# Editing a nanobody against a bacterial abasic site processing protein

Target sequence: MCGRFVQLTPPAALAALFGVDPTLSPLPNVPPRYNAAPTQDLMVVRRNPETGRRHLDLLRWGLVPSFAKGPSGGASLINARSETVAEKPTFRAAWRVRRRCIVPADAFYEWKAVDKRRQPFVISRADGSPMSFAGLWDGWKDPGTGQWLRTFTILTCPATERLRPLHERMPVILPDTDISAWLEGEEGAALMRSYPGEALRLTPVSTDVNSVRNEGPNLVEPLAPDEAAAAAALLAPSAV

Starting nanobody: EVQLVESGGGLVQAGGSLRLSCVASGIDIGKNAMAWYRQPPGNERDWVATIIGDIIAYADSVKGRFTVSRDNAKNTLYLQMNSLEPEDTATYYCWDFKNFIWGQGTLVTVSS

The two are predicted to dock like this:
């Protein structure tokens, strides 16, 4: 389950990267998130089909389907399996109307289980540029207040061999060349595939990130060299 | 040993120019996503500019006055600062998104 990530790149830089014109609508004014977690409001890129323009918007992580009776189920819908998203009742309505989005992420976390402990690793692109997670979004109108709640889920696929020691699943990470097709095209299913593991960097970090209440740049700081080597050895195949 | 070292700060009068350098050692910053930040006295660290591949973005307060560039042969990131104003007074830091490291900073003081 891809349940934690890093969103550090400033809104103006994301706007430049994704072709969002900040003179046409205000960008979100949000702090960097070193420990982005479910139920938080996070930046996503969406395309307005009426204007053709891209927007950088704040949406809540944890999809609440438009037909839901209330918002309470959303915290469990933080991921959608790419293999079944078009058919699952929870997601298929948003999928059919092409409510696709990009979730920009400078990195994400996964954990290696070690006895009763869990060793976190931060995973990022080799050049440090933001990853484009494929997302699906929906709008739910609160019948009591009339206010809209906009929420998203992150699409997942089978992990590449590089990541499999950490987890069997990974986020669908779109290559830069696929961003327009994802936001604008008719066919999204072919774009939901594993990202090359060799283009990713795995760095062991402090267990401080294990608590969702912790925040700050120390969460992505590499461990000291001897600690880092010991943690990295956990990913090596055993000989037997 | 991995570090980023900023230099080129100093005292300059309003309207003047400075060029800051961020030299990397122990790492190749090549095509890394990089940024400049600044910390005015008594304030939080503010974003100045980011370079990602060929894309460069600037904070509104510096757009048109500051220019980011890099020289991969020298493993160096630059910040050319023109038309400096007293509110540009800060310690300037470079940031490497790949390695999640800061430089130690260089102080720029702009007098009126």
């Amino acid at each position: 389950m891809c349940g934690r990530f890093v969103q550090l790149t400033p809104p103006a830089a994301l706007a430049a990267l994704f072709g969002v014109d900040p003179t046409l609508s205000p960008l979100p004014n949000v702090p960097p998130r070193y420990n982005a977690a479910p139920t938080q409001d996070l930046m996503v890129v969406r395309r307005n089909p009426e204007t053709g323009r891209r927007h950088l918007d704040l949406l809540r992580w944890g999809l609440v389907p438009s037909f839901a009776k209330g918002p309470s189920g959303g915290a469990s819908l933080i991921n959608a399996r790419s293999e079944t998203v078009a058919e699952k009742p929870t997601f298929r309505a948003a999928w059919r109307v092409r409510r696709r989005c990009i979730v920009p992420a400078d990195a994400f976390y996964e954990w290696k289980a070690v006895d009763k402990r869990r060793q976190p690793f931060v995973i990022s692109r080799a050049d440090g540029s933001p990853m484009s997670f494929a997302g699906l979004w929906d709008g739910w109108k609160d019948p009591g207040t009339g206010q809209w709640l906009r929420t998203f889920t992150i699409l997942t696929c089978p992990a590449t061999e590089r990541l499999r020691p950490l987890h069997e699943r990974m986020p669908v990470i779109l290559p830069d060349t696929d961003i327009s097709a994802w936001l604008e095209g008719e066919e999204g299913a072919a774009l939901m595939r594993s990202y090359p593991g060799e283009a990713l960097r795995l760095t062991p970090v402090s267990t401080d990130v294990n608590s969702v209440r912790n925040e700050g740049p120390n969460l992505v700081e590499p461990l000291a060299p001897d600690e880092a080597a010991a943690a990295a050895a956990l990913l090596a195949p055993s000989a037997v | 040993e991995v570090q980023l070292v900023e230099s080129g700060g100093g005292l300059v009068q309003a309207g003047g120019s400075l060029r800051l350098s961020c030299v990397a050692s122990g790492i190749d910053i090549g095509k890394n996503a990089m940024a400049w930040y600044r910390q005015p006295p008594g304030n939080e660290r503010d974003w100045v500019a980011t370079i990602i591949g060929d894309i460069i973005a600037y904070a509104d307060s510096v757009k048109g006055r500051f220019t980011v560039s890099r020289d991969n042969a020298k493993n160096t990131l630059y910040l050319q600062m023109n038309s400096l104003e007293p509110e540009d007074t800060a310690t300037y830091y470079c940031w490497d998104f790949k390695n999640f490291i800061w430089g130690q900073g260089t102080l720029v003081t702009v007098s009126s």

The site on the abasic site processing protein included a helical face (A12, A13, A16, L17), a loop from A126 to P130, the strand residue R201 and a nonpolar patch (L8, V122, V220). The nanobody met the helix with CDR2 and framework W47, and reached R201 and the patch with CDR3. Its CDR1 residue A33 formed a backbone-to-backbone hydrogen bond with target D127.

All structures and binding outcomes here were computed, and none was checked by experiment. Numbering is sequential along each chain. Each step edited the parent sequence, meaning the best nanobody up to that point.

1. G53→R replaced a CDR2 glycine that had no steady contact with the target. When introduced into the nanobody, this edit greatly improved predicted binding. The arginine formed salt bridges with target D127 and D176 and a hydrogen bond to target S129, which binder I52 no longer touched. Pairing with the acidic side chains probably outweighed any repulsion from nearby target R125. This variant became the parent sequence.

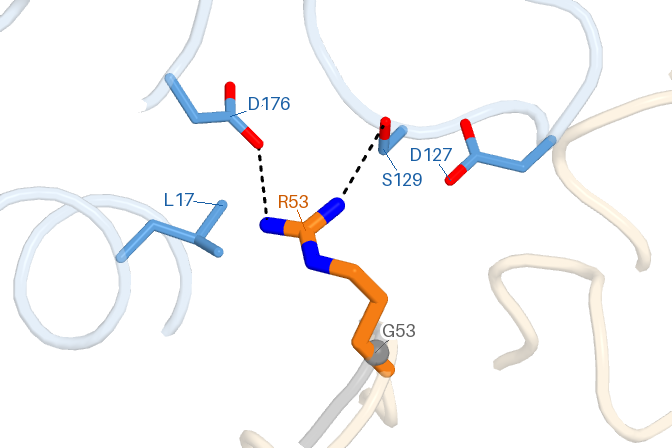
G53→R with target L17, D127, S129 and D176, the old side chain in gray, the new one in orange and the target residues in blue. Throughout, dashed lines are the polar contacts of just the one model drawn; only those that persist from model to model count as bonds in the text.

2. F100→V changed a CDR3 phenylalanine that rested against target L8, V122, S124 and V220. The effect on predicted binding was strongly detrimental, and the edit was dropped. Valine reached only V220. Although nonpolar, it was probably too short to cover the patch that the ring had spanned.

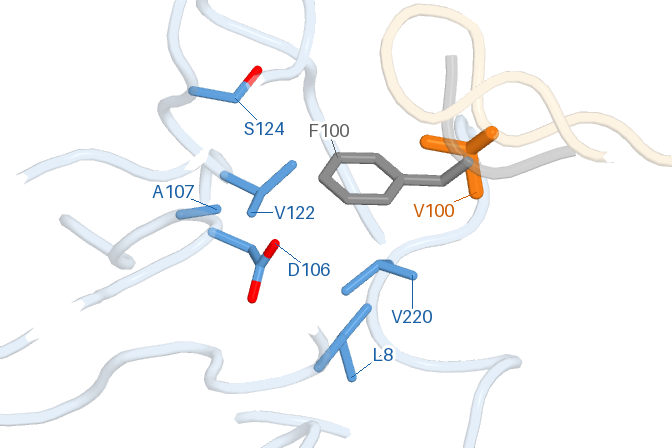
F100→V with target L8, V122, S124 and V220.

3. N32→Q, K98→Y, N99→W and F100→I were made together. In CDR1, N32 had grazed target D127. In CDR3, K98 had lain against target A126 and R201 with hydrogen bonds to both, N99 had hydrogen-bonded to R201, and F100 had covered the nonpolar patch. Predicted binding moved sharply downward, so the parent sequence stood. The variant could not be placed reliably on the target. Loss of the phenylalanine may have contributed, but no edit was isolated.

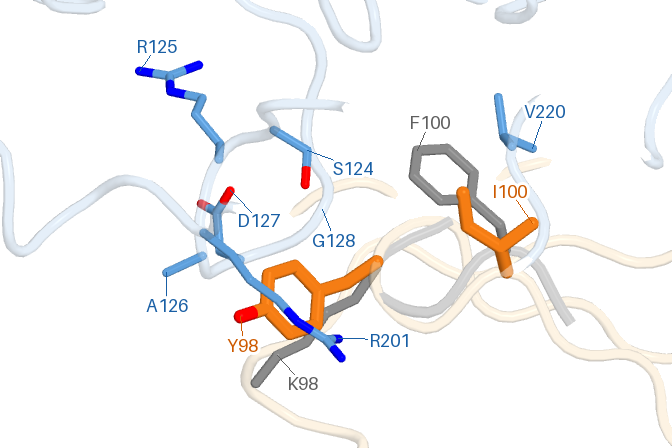
K98→Y and F100→I with target S124, A126, D127, R201 and V220.

4. This step combined A33→P, I55→M, K98→L and F100→Q. Binder A33 had supplied the backbone bond to target D127, and CDR2 residue I55 had touched target A16 and L17. Binder K98 and F100 had made the CDR3 contacts just described. The variant was predicted to fall far short of the parent sequence and was discarded. Its position on the target was uncertain. Proline lacks an amide hydrogen and restricts the backbone, so it could have disturbed the bond to D127, though the other edits may have mattered as much.

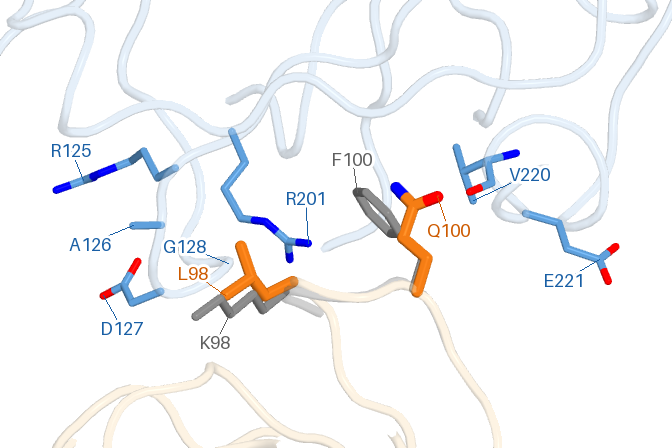
K98→L and F100→Q, laid onto the parent's pose, with target A126, D127, R201 and V220.

5. A57→W replaced a CDR2 alanine that sat against target A13. Once introduced, it severely impaired predicted binding and was not retained. No dependable arrangement of the complex emerged. The likely reason was crowding, since an indole ring needs far more room beside a helix than a methyl group does.

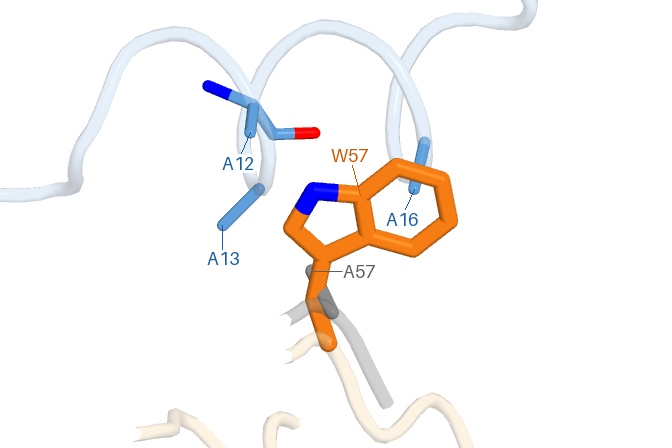
A57→W with target A12, A13 and A16.

6. A57→G removed the same methyl group from beside target A13. The modelled effect on binding was highly unfavorable, and alanine stayed. Glycine only brushed target A16. Binder W47 gained contact with target A13, while binder F100 lost target V122. Together with step 5, this suggested that position 57 needed a side chain, but a compact one. Glycine may also have loosened the backbone.

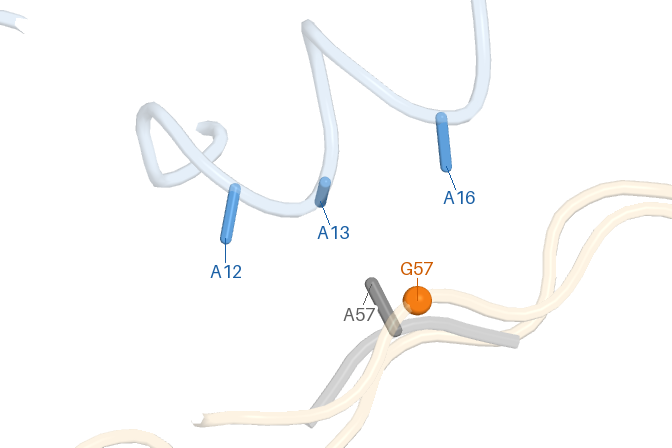
A57→G with target A12, A13 and A16.

7. I52→S altered a CDR2 isoleucine that lay against target L17 and P130. Predicted binding fell steeply, and the edit was rejected. The modelled complex was too uncertain to assign new contacts. A small, polar serine presumably could not replace the hydrocarbon bridge between the target's helix and loop.

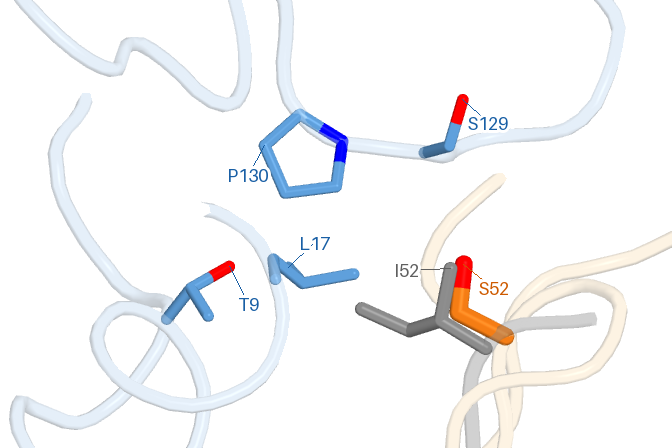
I52→S with target T9, L17, S129 and P130.

8. N32→H, A33→S, R53→L and K98→D all changed residues facing the target loop. Binder N32, A33 and R53 had met target D127, and binder K98 had met target A126 and R201. This variant greatly underperformed the parent sequence in predicted binding and was set aside. It had no well-defined placement. Leucine could not keep the arginine's salt bridges, and aspartate may have been repelled by target D127, but these effects could not be separated.

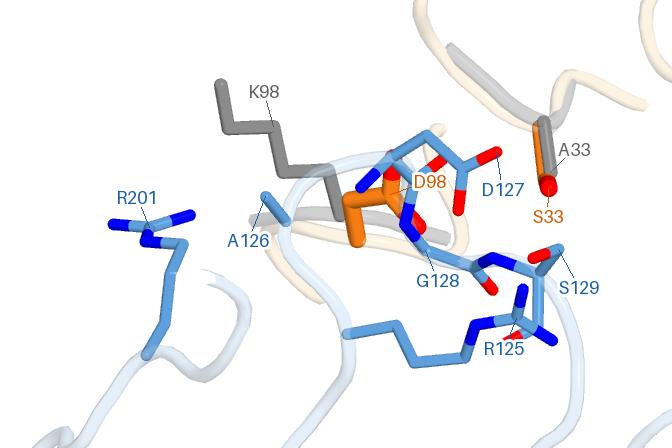
K98→D and A33→S, laid onto the parent's pose, with target A126, D127, G128 and R201.

9. F100→H exchanged the ring touching target L8, V122, S124 and V220 for an imidazole. In this nanobody, the edit greatly weakened predicted binding, so phenylalanine remained. Histidine kept only the contact with V220. Its smaller, more polar ring apparently suited the largely nonpolar patch poorly.

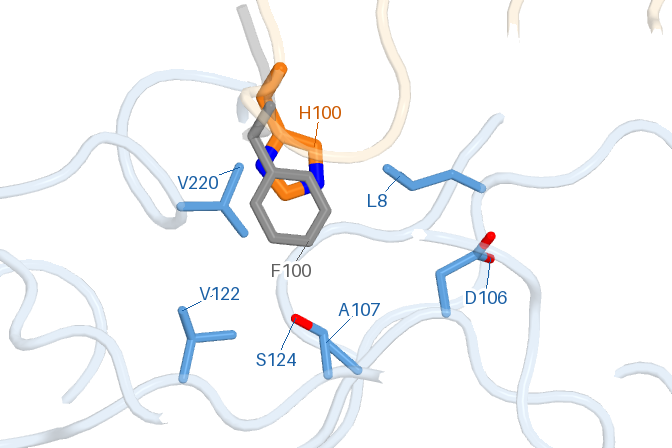
F100→H with target L8, V122, S124 and V220.

10. R53→H, I55→M, F97→E and F100→S came together. Binder R53 had paired with target D127 and D176, while I55 had touched the helix, F97 target G128, and F100 the nonpolar patch. The joint effect on computed binding was strongly detrimental, and none was carried forward. No trustworthy binding geometry was found. Replacing the arginine and both CDR3 phenylalanines plausibly removed several supports at once.

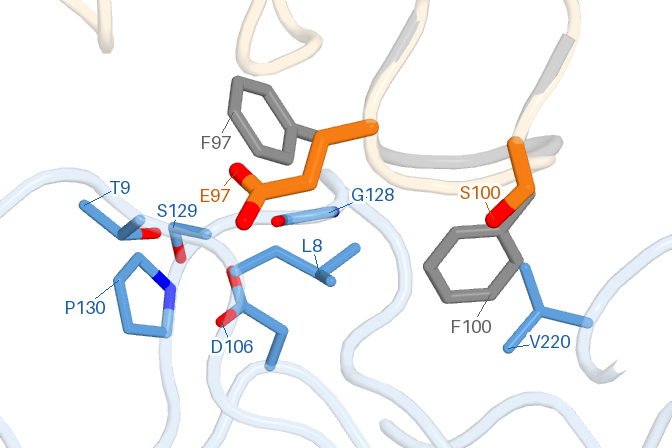
F97→E and F100→S, laid onto the parent's pose, with target L8, G128, P130 and V220.

11. F100→Y added a hydroxyl to the ring contacting target L8, V122, S124 and V220. Predicted binding dropped sharply, leaving the parent sequence unchanged. Tyrosine retained L8 and V220 but lost V122 and S124, and binder R53 lost its hydrogen bond to target S129. The hydroxyl may have been hard to accommodate, forcing the ring to shift.

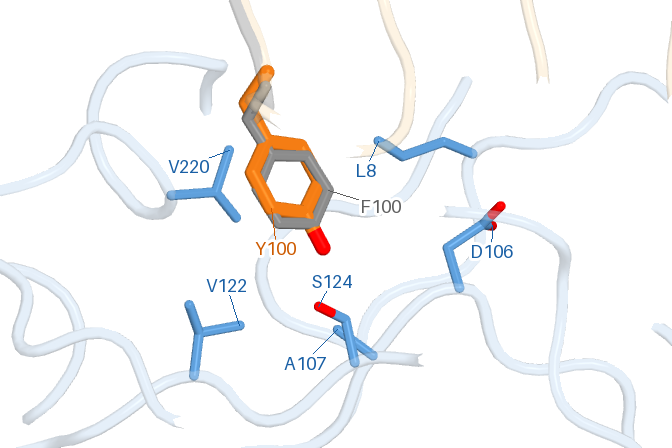
F100→Y with target L8, V122, S124 and V220.

12. F100→L put a branched aliphatic side chain in place of the ring on the same patch. The variant was predicted to bind far less well than the parent sequence and was not kept. Leucine touched only target V220, and binder K98 lost its hydrogen bond to the backbone of target A126. As with valine, hydrophobicity seemed insufficient without the phenyl ring's reach and flat shape.

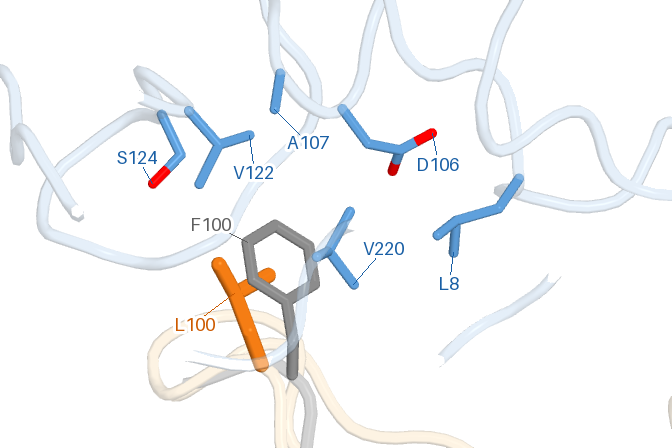
F100→L with target L8, V122, S124 and V220.

13. K98→A shortened the CDR3 lysine that had leaned on target A126 and R201 and hydrogen-bonded to the A126 backbone. When introduced, this edit improved predicted binding, and it entered the parent sequence. Alanine gave up those contacts, touched target D127 and preserved the hydrogen bond from its own backbone to target R201. The contacts did not clearly explain the gain. Perhaps immobilizing and desolvating a lysine near the positive R201 had cost more than it returned.

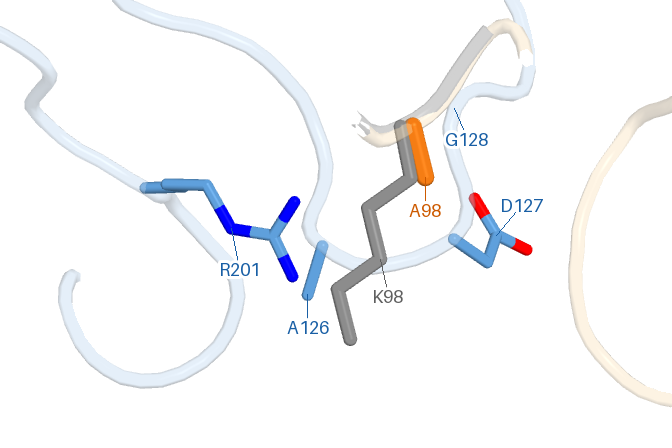
K98→A with target A126, D127, G128 and R201.

14. N32→L, I55→L, A57→V and N99→H were combined. Binder N32 had lightly touched target A126 and D127, I55 had met target A16 and L17, A57 had met target A13, and N99 had hydrogen-bonded to target R201. The effect on predicted binding was favorable, and all four edits were kept. Binder L32 now lay against D127, which binder A98 no longer touched. Binder L55 preserved the helix contacts, V57 reached target A12 as well as A13, and H99 rested on R201 without the hydrogen bond. Closer packing may have helped, but no single edit could be credited.

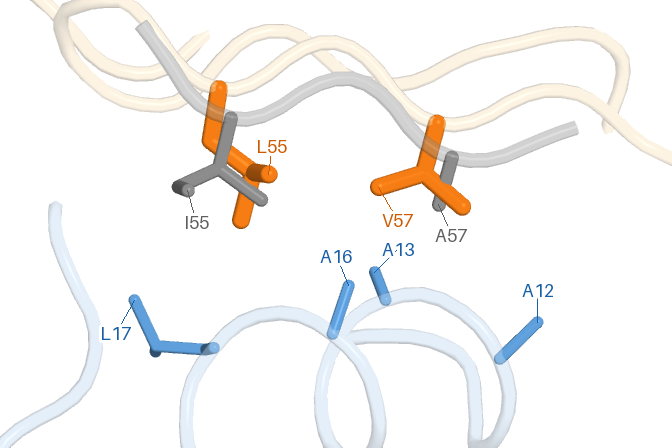
I55→L and A57→V with target A12, A13, A16 and L17.

The best design overall carried N32→L, G53→R, I55→L, A57→V, K98→A and N99→H. Its interface was modelled with confidence, and its predicted binding was far better than that of the starting nanobody.

Final nanobody: EVQLVESGGGLVQAGGSLRLSCVASGIDIGKLAMAWYRQPPGNERDWVATIIRDLIVYADSVKGRFTVSRDNAKNTLYLQMNSLEPEDTATYYCWDFAHFIWGQGTLVTVSS

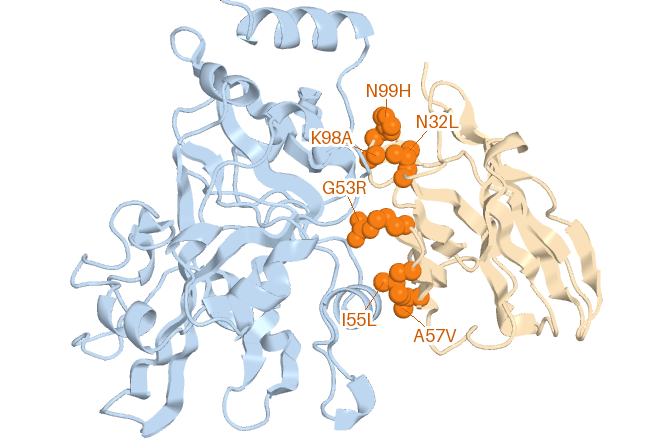
The final complex, with the target in pale blue, the binder in pale orange and side chains that differ from the start as orange spheres.

Against this target, the predictions favored arginine at binder position 53, paired with target D127 and D176, and phenylalanine at 100, covering target L8, A107, V122, S124 and V220. Along the helix they favored nonpolar binder residues: isoleucine at 52, isoleucine or leucine at 55, and a compact alanine or valine at 57. Alanine was preferred to lysine at 98, and the backbone hydrogen bonds from binder positions 33 and 98 persisted in the best design. Binder L32, L55, V57 and H99 were supported only as a group. The predictions argued against serine at 52, glycine or tryptophan at 57, and valine, leucine, histidine or even tyrosine at 100.